Q: The target is chorismate mutase from Peptoniphilus coxii: MERLRMEIDAIDDDVIRLLEKRFALSRAIGEEKKKEKREVKDGKRETFILEKIEKLAPEYNGEIALLYARLFELSRGLQA

The starting binder is a nanobody, numbered sequentially along its chain: QVQLVESGGGVVQAGGSLRLSCAASGSVSYIYAAAWYRQAPGNVRRLVAAIGHSPSSTNYEDSVRGRFTISRDNAENTVSLQMNSLKPEDTAIYYCNVLYLSSDDGLWYQSWGQGTQVTVSS

Backbone model:
Amino acid sequence: MERLRMEIDAIDDDVIRLLEKRFALSRAIGEEKKKEKREVKDGKRETFILEKIEKLAPEYNGEIALLYARLFELSRGLQA
Amino acid sequence: QVQLVESGGGVVQAGGSLRLSCAASGSVSYIYAAAWYRQAPGNVRRLVAAIGHSPSSTNYEDSVRGRFTISRDNAENTVSLQMNSLKPEDTAIYYCNVLYLSSDDGLWYQSWGQGTQVTVSS
Repeated sequence: MERLRMEIDAIDDDVIRLLEKRFALSRAIGEEKKKEKREVKDGKRETFILEKIEKLAPEYNGEIALLYARLFELSRGLQA
Repeated sequence: QVQLVESGGGVVQAGGSLRLSCAASGSVSYIYAAAWYRQAPGNVRRLVAAIGHSPSSTNYEDSVRGRFTISRDNAENTVSLQMNSLKPEDTAIYYCNVLYLSSDDGLWYQSWGQGTQVTVSS
């Protein structure tokens, strides 16, 4: 039990750091879109990510897809 | 934009069955993934069942495995939870949660239903 908890803690450290980086990149992408007056293409990108989740996470793709729905929403807010 | 309408809750005797339904109305093109949660009085909301893009990609809380079945019907934009062999411990408010593609803007959204009460009497 203690070993499994330690393994989860190490994974959570990585997930948190990667999420911080991901949100920073989302904001940077939003700034680039403003400078170039690009239309939002998030739908195709979001679909691509969902397809990747299905391939990479065959057992928990439903749970991970639902989690990513929140990430999509938050990322769109940062790019606005 | 999208309203989730839950139905099928109610009062049932232990050992009975109920089928919960969560119908998405409005600008919905596709439901990719969904889940049912439940919240008993004084407890946190907990995951009961989840279904991914593939109909066979399902997971269940251990206490309901073999008794409950989650399913999705994209022709009707509906997610269901078939609940068999109900126990008093299953008494809770049940919520659906859906990841859908909006036909308005082509973006993916997550939405929650308002909840439906299930009461299992002994």

A: Nothing here comes from an assay; all structures and effects on binding are model predictions.

Q: Is p.Ser57Arg predicted to weaken or strengthen the binder's grip?

A: Weaken it. In CDR2, Ser57 hydrogen-bonds to target Asn61. Arginine trades that bond for a salt bridge and hydrogen bond to target Glu54, and lies against Pro58 and Asn61. Binder His53 stops resting on Glu54, so the long side chain may be competing with a neighbour.

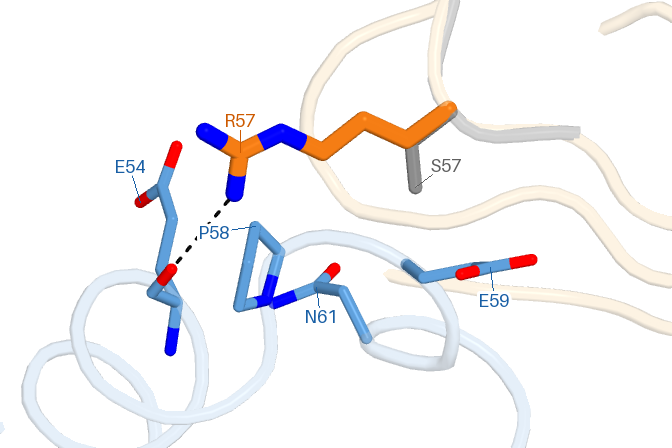
The p.Ser57Arg swap near target Glu54, Pro58, Glu59 and Asn61, with the old side chain gray, the new one orange and the target blue. The close-ups each come from a single predicted structure, whose polar contacts are dashed; the description keeps to bonds found in a majority of the models.

Q: True or false: p.Asn59His would cost some predicted binding.

A: True, modelled binding drops. Histidine keeps this CDR2 asparagine's hydrogen bonds to target Glu63 and the Glu59 backbone, and adds packing against Glu59. These contacts don't explain the loss.

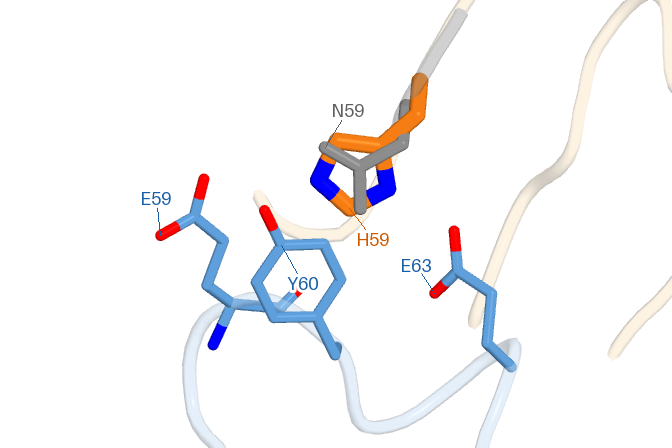
The p.Asn59His swap near target Glu59, Tyr60 and Glu63.

Q: I'm considering a mutant with p.His53Tyr, p.Ser57Tyr and p.Trp108Asn. Should I expect better or worse binding than the current lead's?

A: Far worse, by prediction, and the model cannot place it reliably. In the lead, His53 and Ser57 hydrogen-bond to target Glu54 and Asn61, while Trp108 in CDR3 lies against target Glu46, Leu50 and Phe72. Tyrosines may crowd CDR2 and asparagine offers little nonpolar surface, but the effects can't be separated.

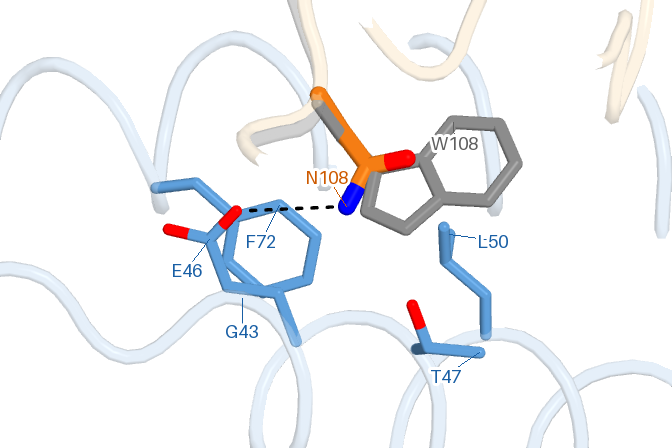
The p.Trp108Asn swap near target Gly43, Glu46, Thr47, Leu50 and Phe72.

Q: Does p.Gln110Glu weaken or strengthen the modelled grip?

A: Neither; the prediction is essentially unchanged. This CDR3 residue gives up a hydrogen bond to the backbone of target Leu66, stays against Ala69 and gains a salt bridge with Arg70. The exchange seems to be even, and the starting design remains the current lead.

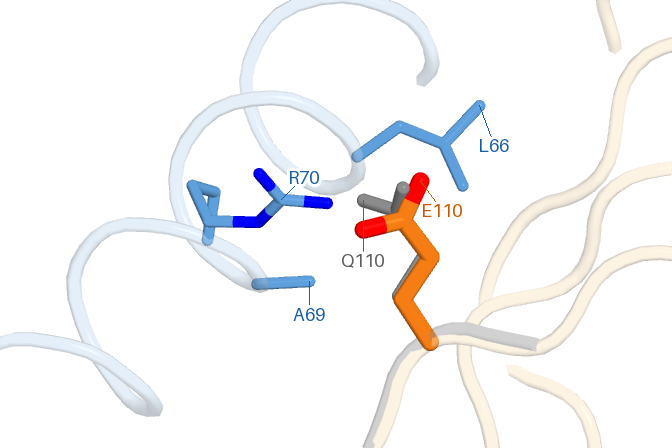
The p.Gln110Glu swap near target Leu66, Ala69 and Arg70.

Q: True or false: p.His53Met is expected to cost binding.

A: True, predicted binding falls. Methionine still touches target Glu54 but cannot donate histidine's hydrogen bond. In this pose, nothing appears to compensate.

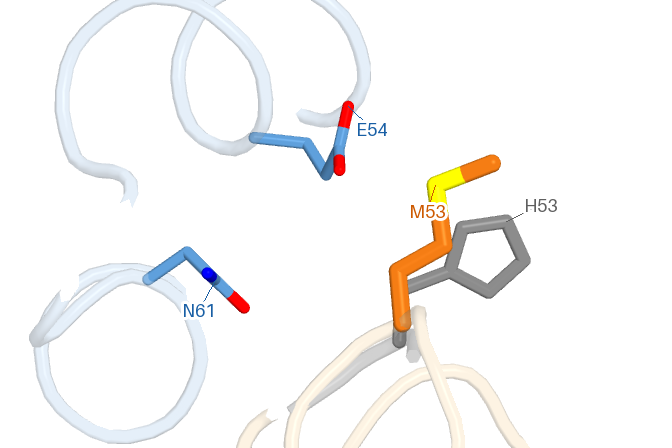
The p.His53Met swap near target Glu54 and Asn61.

Q: Before I order p.Tyr32Phe with p.Leu107Met and p.Trp108Tyr, is that mutant predicted to bind better or worse than the current lead?

A: Worse; computed binding declines. In CDR1, Phe32 stays against target Leu50 and Ala65 but lacks the hydroxyl that bonded to the Leu50 backbone. In CDR3, Met107 adds a contact with target Lys41, while Tyr108 keeps tryptophan's hydrogen bonds but no longer reaches target Phe72. Either loss could matter.

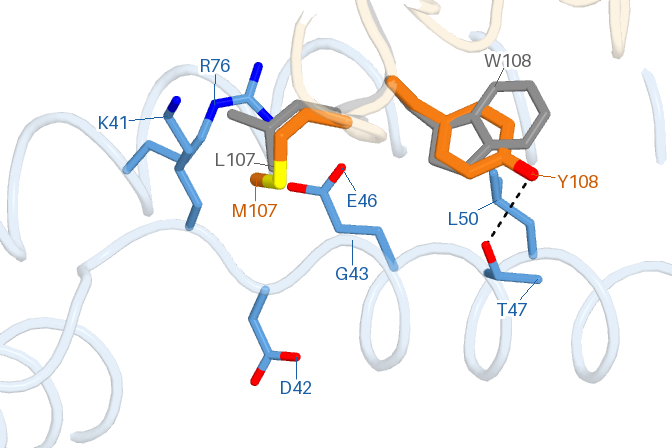
The p.Trp108Tyr and p.Leu107Met swaps near target Lys41, Asp42, Gly43, Glu46, Thr47, Leu50 and Arg76.

Q: Would p.Ala35Ser loosen or tighten the predicted grip?

A: Loosen it greatly. Either side chain at this CDR1 position only grazes target Leu66, though binder Gln110 loses its contact with target Ala69. The contacts don't account for so large a drop.

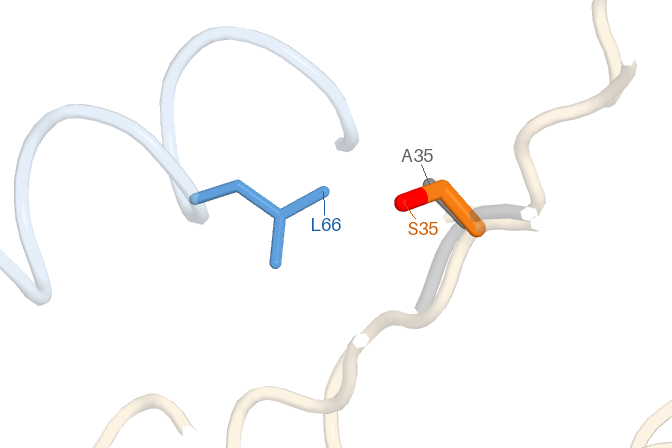
The p.Ala35Ser swap near target Leu66.

Q: True or false: combining p.Gly52Ser, p.Val98Leu and p.Gln110Leu would cost modelled binding.

A: True, the predicted loss is large, and no dependable complex emerges. Gly52 in CDR2 lies at the edge of target Asn61 and Gly62, and Val98 in CDR3 brushes Leu66, so both may lack room to grow. Leucine at 110 also cannot make glutamine's hydrogen bond. No one swap can be blamed.

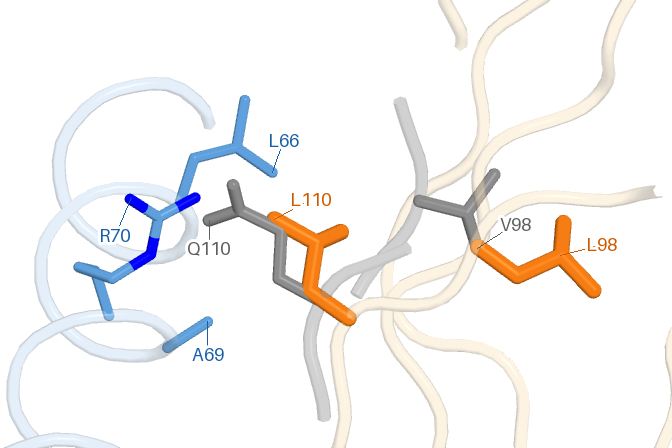
The p.Gln110Leu and p.Val98Leu swaps near target Leu66, Ala69 and Arg70.

Q: I'm weighing p.Trp108Glu. Is its expected binding better or worse than the current lead's?

A: Much worse, in the model, which finds no convincing placement. Glutamate removes the broad ring that covers target Leu50 and Phe72 and brings a negative charge toward target Glu46. Both plausibly hurt.

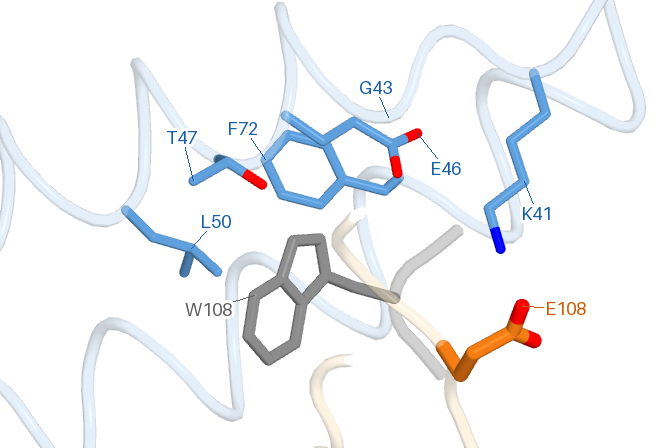
The p.Trp108Glu swap near target Lys41, Gly43, Glu46, Thr47, Leu50 and Phe72.

Q: Do p.Tyr30Arg, p.His53Met and p.Asn59His together weaken or strengthen the computed grip?

A: They strengthen it, by prediction, and this mutant becomes the current lead. Tyr30 in CDR1 had no lasting contact, whereas Arg30 forms salt bridges with target Glu51 and Glu54. The binder shifts: Met53 nestles against target Ile53, Glu54 and Asn61, with its backbone bonding to Asn61, and His59 holds only target Glu63. Binder Tyr32 moves its hydrogen bond from the target's Leu50 backbone to Glu51.

The swaps at 53 and 59 were each unfavourable alone, so arginine's match to the acidic patch may support a pose that suits them. Without a mutant carrying Arg30 alone, that remains an inference.

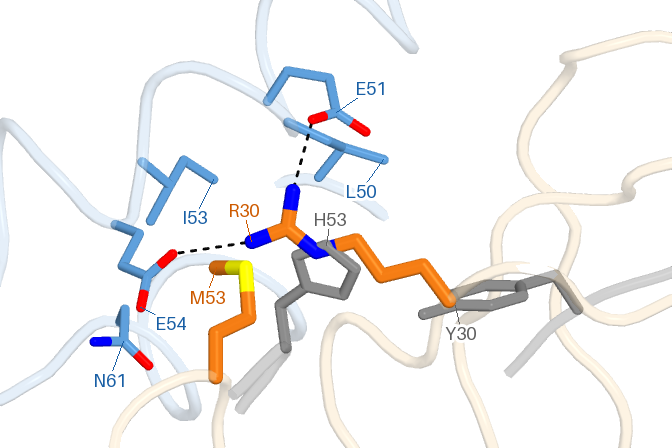
The p.His53Met and p.Tyr30Arg swaps near target Leu50, Glu51, Ile53, Glu54 and Asn61.

Q: True or false: p.Leu107Phe would reduce this lead's predicted binding.

A: True, some modelled binding is lost. Leucine rests against target Gly43 and Lys44; phenylalanine touches Lys41 and Gly43 instead. Over in CDR2, His59 lets go of target Glu63 and Ser57 loses its bond to the Asn61 backbone, suggesting that the ring nudges the whole binder.

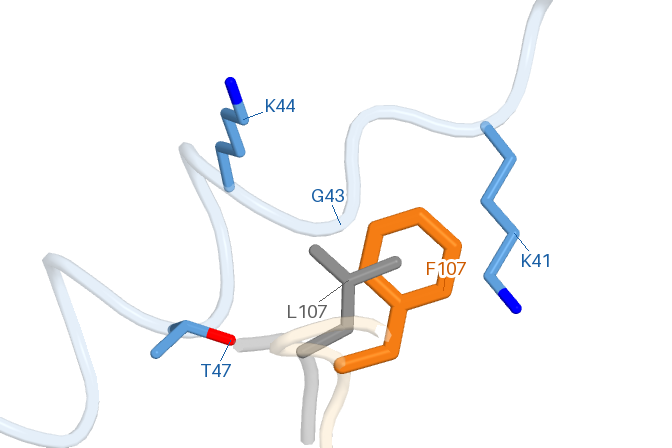
The p.Leu107Phe swap near target Lys41, Gly43, Lys44 and Thr47.

Q: If I order p.Trp108Arg, is it predicted to bind better or worse than the current lead?

A: Far worse, with no trustworthy modelled arrangement. Trp108 now hydrogen-bonds to target Glu46 and spreads across Thr47, Leu50, Ala69 and Phe72. Arginine could pair with Glu46, but with either charge faring badly here, the large nonpolar ring is probably what counts.

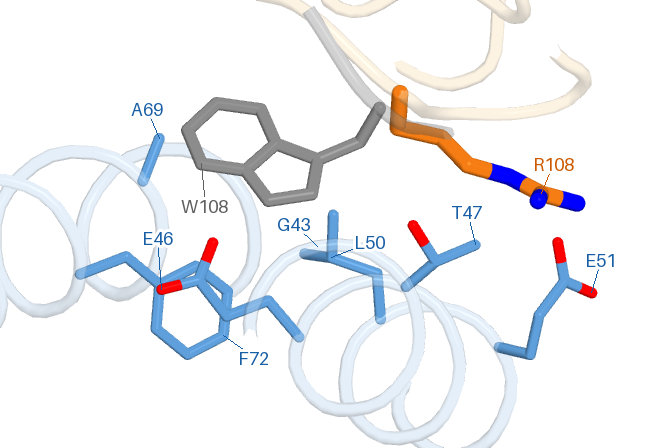
The p.Trp108Arg swap, laid onto the lead's pose, near target Gly43, Glu46, Thr47, Leu50, Glu51, Ala69 and Phe72.

Q: Is the predicted grip weaker or stronger with p.Ala33Gln, p.Ser57Lys and p.Leu107Gln?

A: Much weaker, and the placement becomes uncertain. In the lead, Ala33 of CDR1 fits against target Gly62 and Leu66, and Ser57 bonds to the target backbone at Glu59, Asn61 and Gly62. Longer side chains may not fit so close in, and glutamine makes the Leu107 contact polar. Their individual shares are unknown.

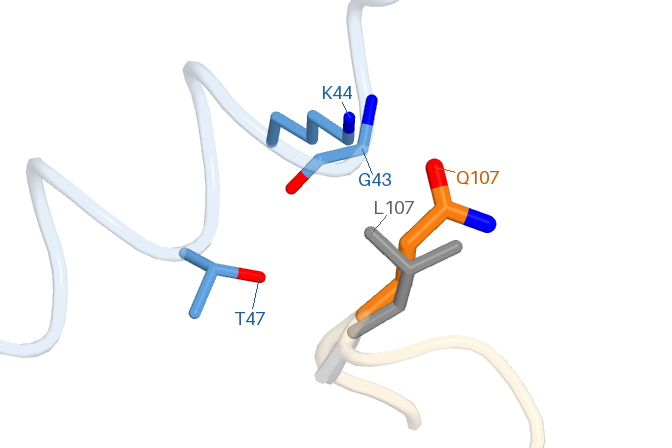
The p.Leu107Gln swap, laid onto the lead's pose, near target Gly43, Lys44 and Thr47.

Q: True or false: the model expects p.Tyr32Trp to cost binding.

A: True, predicted binding falls sharply. Tryptophan still lies against target Leu50 and Glu51 but loses tyrosine's hydrogen bond to Glu51. Binder Arg30 also loses its salt bridges, and Met53 leaves target Ile53. The larger ring seems to disturb this patch more than new packing elsewhere can repay.

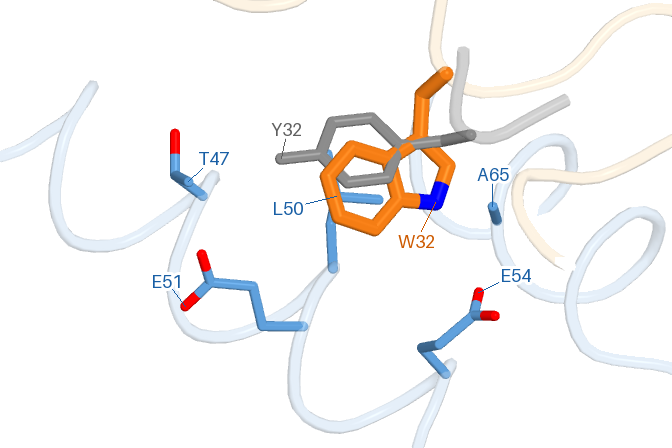
The p.Tyr32Trp swap near target Thr47, Leu50, Glu51, Glu54 and Ala65.

Q: My next candidate has p.Tyr32Val, p.Met53Asp and p.Gln110Phe. Is its modelled binding better or worse than the current lead's?

A: Far worse, and its predicted position is unreliable. Valine lacks tyrosine's reach and hydroxyl, aspartate brings a like charge toward target Glu54, and phenylalanine adds bulk where glutamine only skims target Leu66, Ala69 and Glu73. Any of these could contribute.

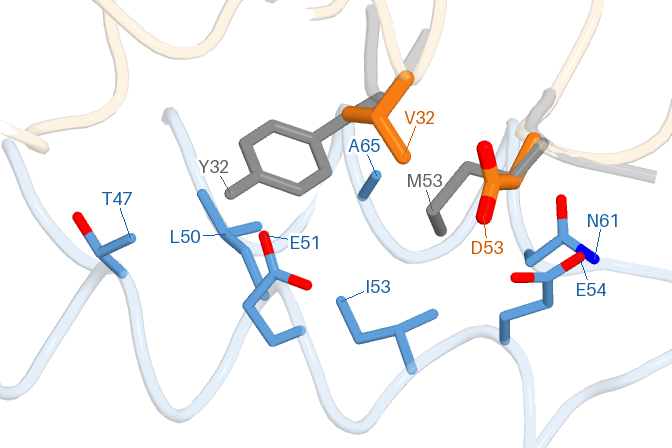
The p.Met53Asp and p.Tyr32Val swaps, laid onto the lead's pose, near target Thr47, Leu50, Glu51, Ile53, Glu54, Asn61 and Ala65.

Q: Would p.Tyr32Asn, p.Ser56Glu and p.Leu99Phe strengthen or weaken the expected grip?

A: Weaken it severely, by prediction, leaving no credible docking. Asparagine removes the ring beside target Leu50, and Glu56 in CDR2 could repel target Glu59. In CDR3, phenylalanine may overfill leucine's place against target Ala65 and Ala69. This mutant doesn't distinguish those possibilities.

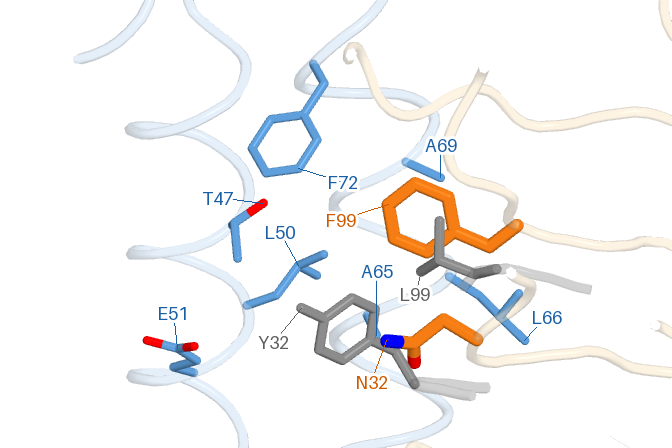
The p.Leu99Phe and p.Tyr32Asn swaps near target Thr47, Leu50, Glu51, Ala65, Leu66, Ala69 and Phe72.

Q: True or false: p.Gln110Glu, made on the current lead, would cost predicted binding.

A: False; modelled binding improves, and this mutant becomes the current lead. Glutamate forms a salt bridge with target Arg70, and binder Leu99 gains contact with target Leu66, although Ala33 and Ser57 give up some contact. Earlier, this swap sacrificed a hydrogen bond. In the shifted pose glutamine has none to lose, which may be why the bridge now pays.

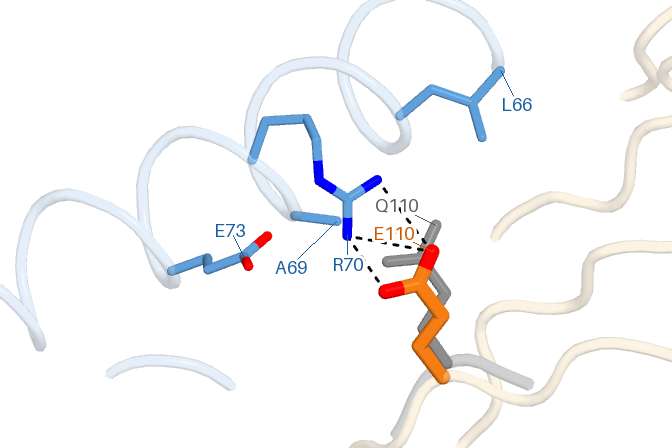
The p.Gln110Glu swap near target Leu66, Ala69, Arg70 and Glu73.

Q: I could order p.Tyr32Phe with p.Gly106Arg and p.Glu110Tyr. Is that predicted to bind better or worse than the current lead?

A: Much worse, in the model. Phe32 cannot hydrogen-bond to target Glu51, and binder Arg30 loses its bridge to that same residue. Arg106 in CDR3 merely brushes target Thr47 and Glu51, while Tyr110 exchanges the Arg70 salt bridge for packing against Leu66. The lost polar contacts probably add up.

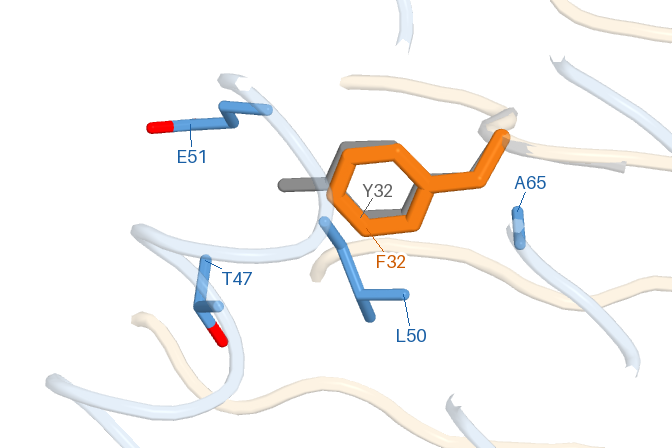
The p.Tyr32Phe swap near target Thr47, Leu50, Glu51 and Ala65.

Q: Do p.Met53Lys, p.Ser54Asp and p.Trp108Phe weaken or strengthen the modelled grip?

A: They weaken the predicted grip greatly, and the model settles on no firm complex. Lysine brings a charge to methionine's place against target Ile53, and Asp54 in CDR2 sits near the target's acidic Glu54. Phenylalanine is smaller than tryptophan and cannot donate its hydrogen bond to target Glu46. No swap is isolated.

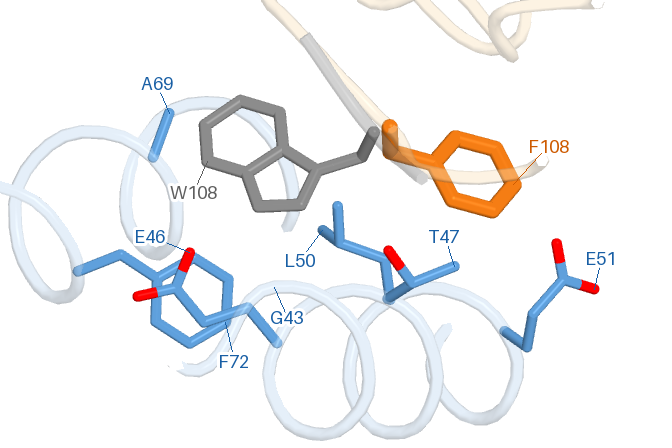
The p.Trp108Phe swap, laid onto the lead's pose, near target Gly43, Glu46, Thr47, Leu50, Glu51, Ala69 and Phe72.

Q: Which design comes out best overall?

A: The one carrying p.Tyr30Arg, p.His53Met, p.Asn59His and p.Gln110Glu. It is predicted to bind far better than the start, with moderate confidence in its interface.

Its sequence is: QVQLVESGGGVVQAGGSLRLSCAASGSVSRIYAAAWYRQAPGNVRRLVAAIGMSPSSTHYEDSVRGRFTISRDNAENTVSLQMNSLKPEDTAIYYCNVLYLSSDDGLWYESWGQGTQVTVSS

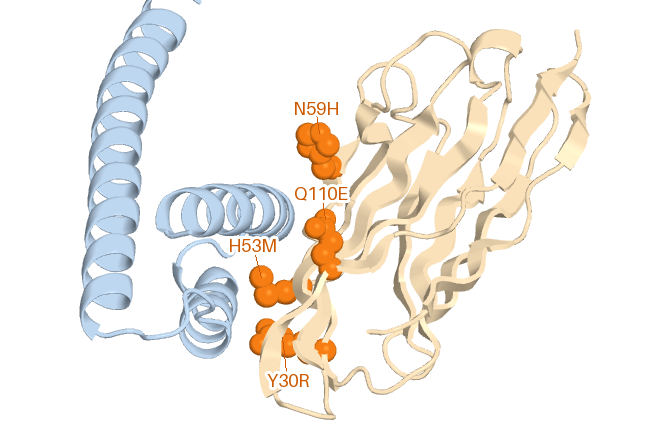
The whole final complex, with the target pale blue, the binder pale orange and the changed side chains as orange spheres.

Q: What does this target want from a binder?

A: The predictions favour a nonpolar centre flanked by matched charges. Binder Trp108 covers target Leu50, Ala69 and Phe72 and bonds to Glu46, while Leu99 meets target Ala65, Leu66 and Ala69. Binder Tyr32 supplies a ring for target Leu50 and a hydroxyl for Glu51. On the flanks, positive Arg30 faces target Glu51 and Glu54, and negative Glu110 faces target Arg70. Met53 against target Ile53 and His59 against target Glu63 are favoured only together with Arg30.

The predictions also favour keeping a small hydrogen-bonding serine at binder position 57, alanine at 35 and leucine at 107. They argue against charge at 108, a larger ring at 32 and, less certainly, extra bulk at 33 or 52 and acidic residues near target Glu54 and Glu59. A new salt bridge appears to help only when it spares the contacts already there.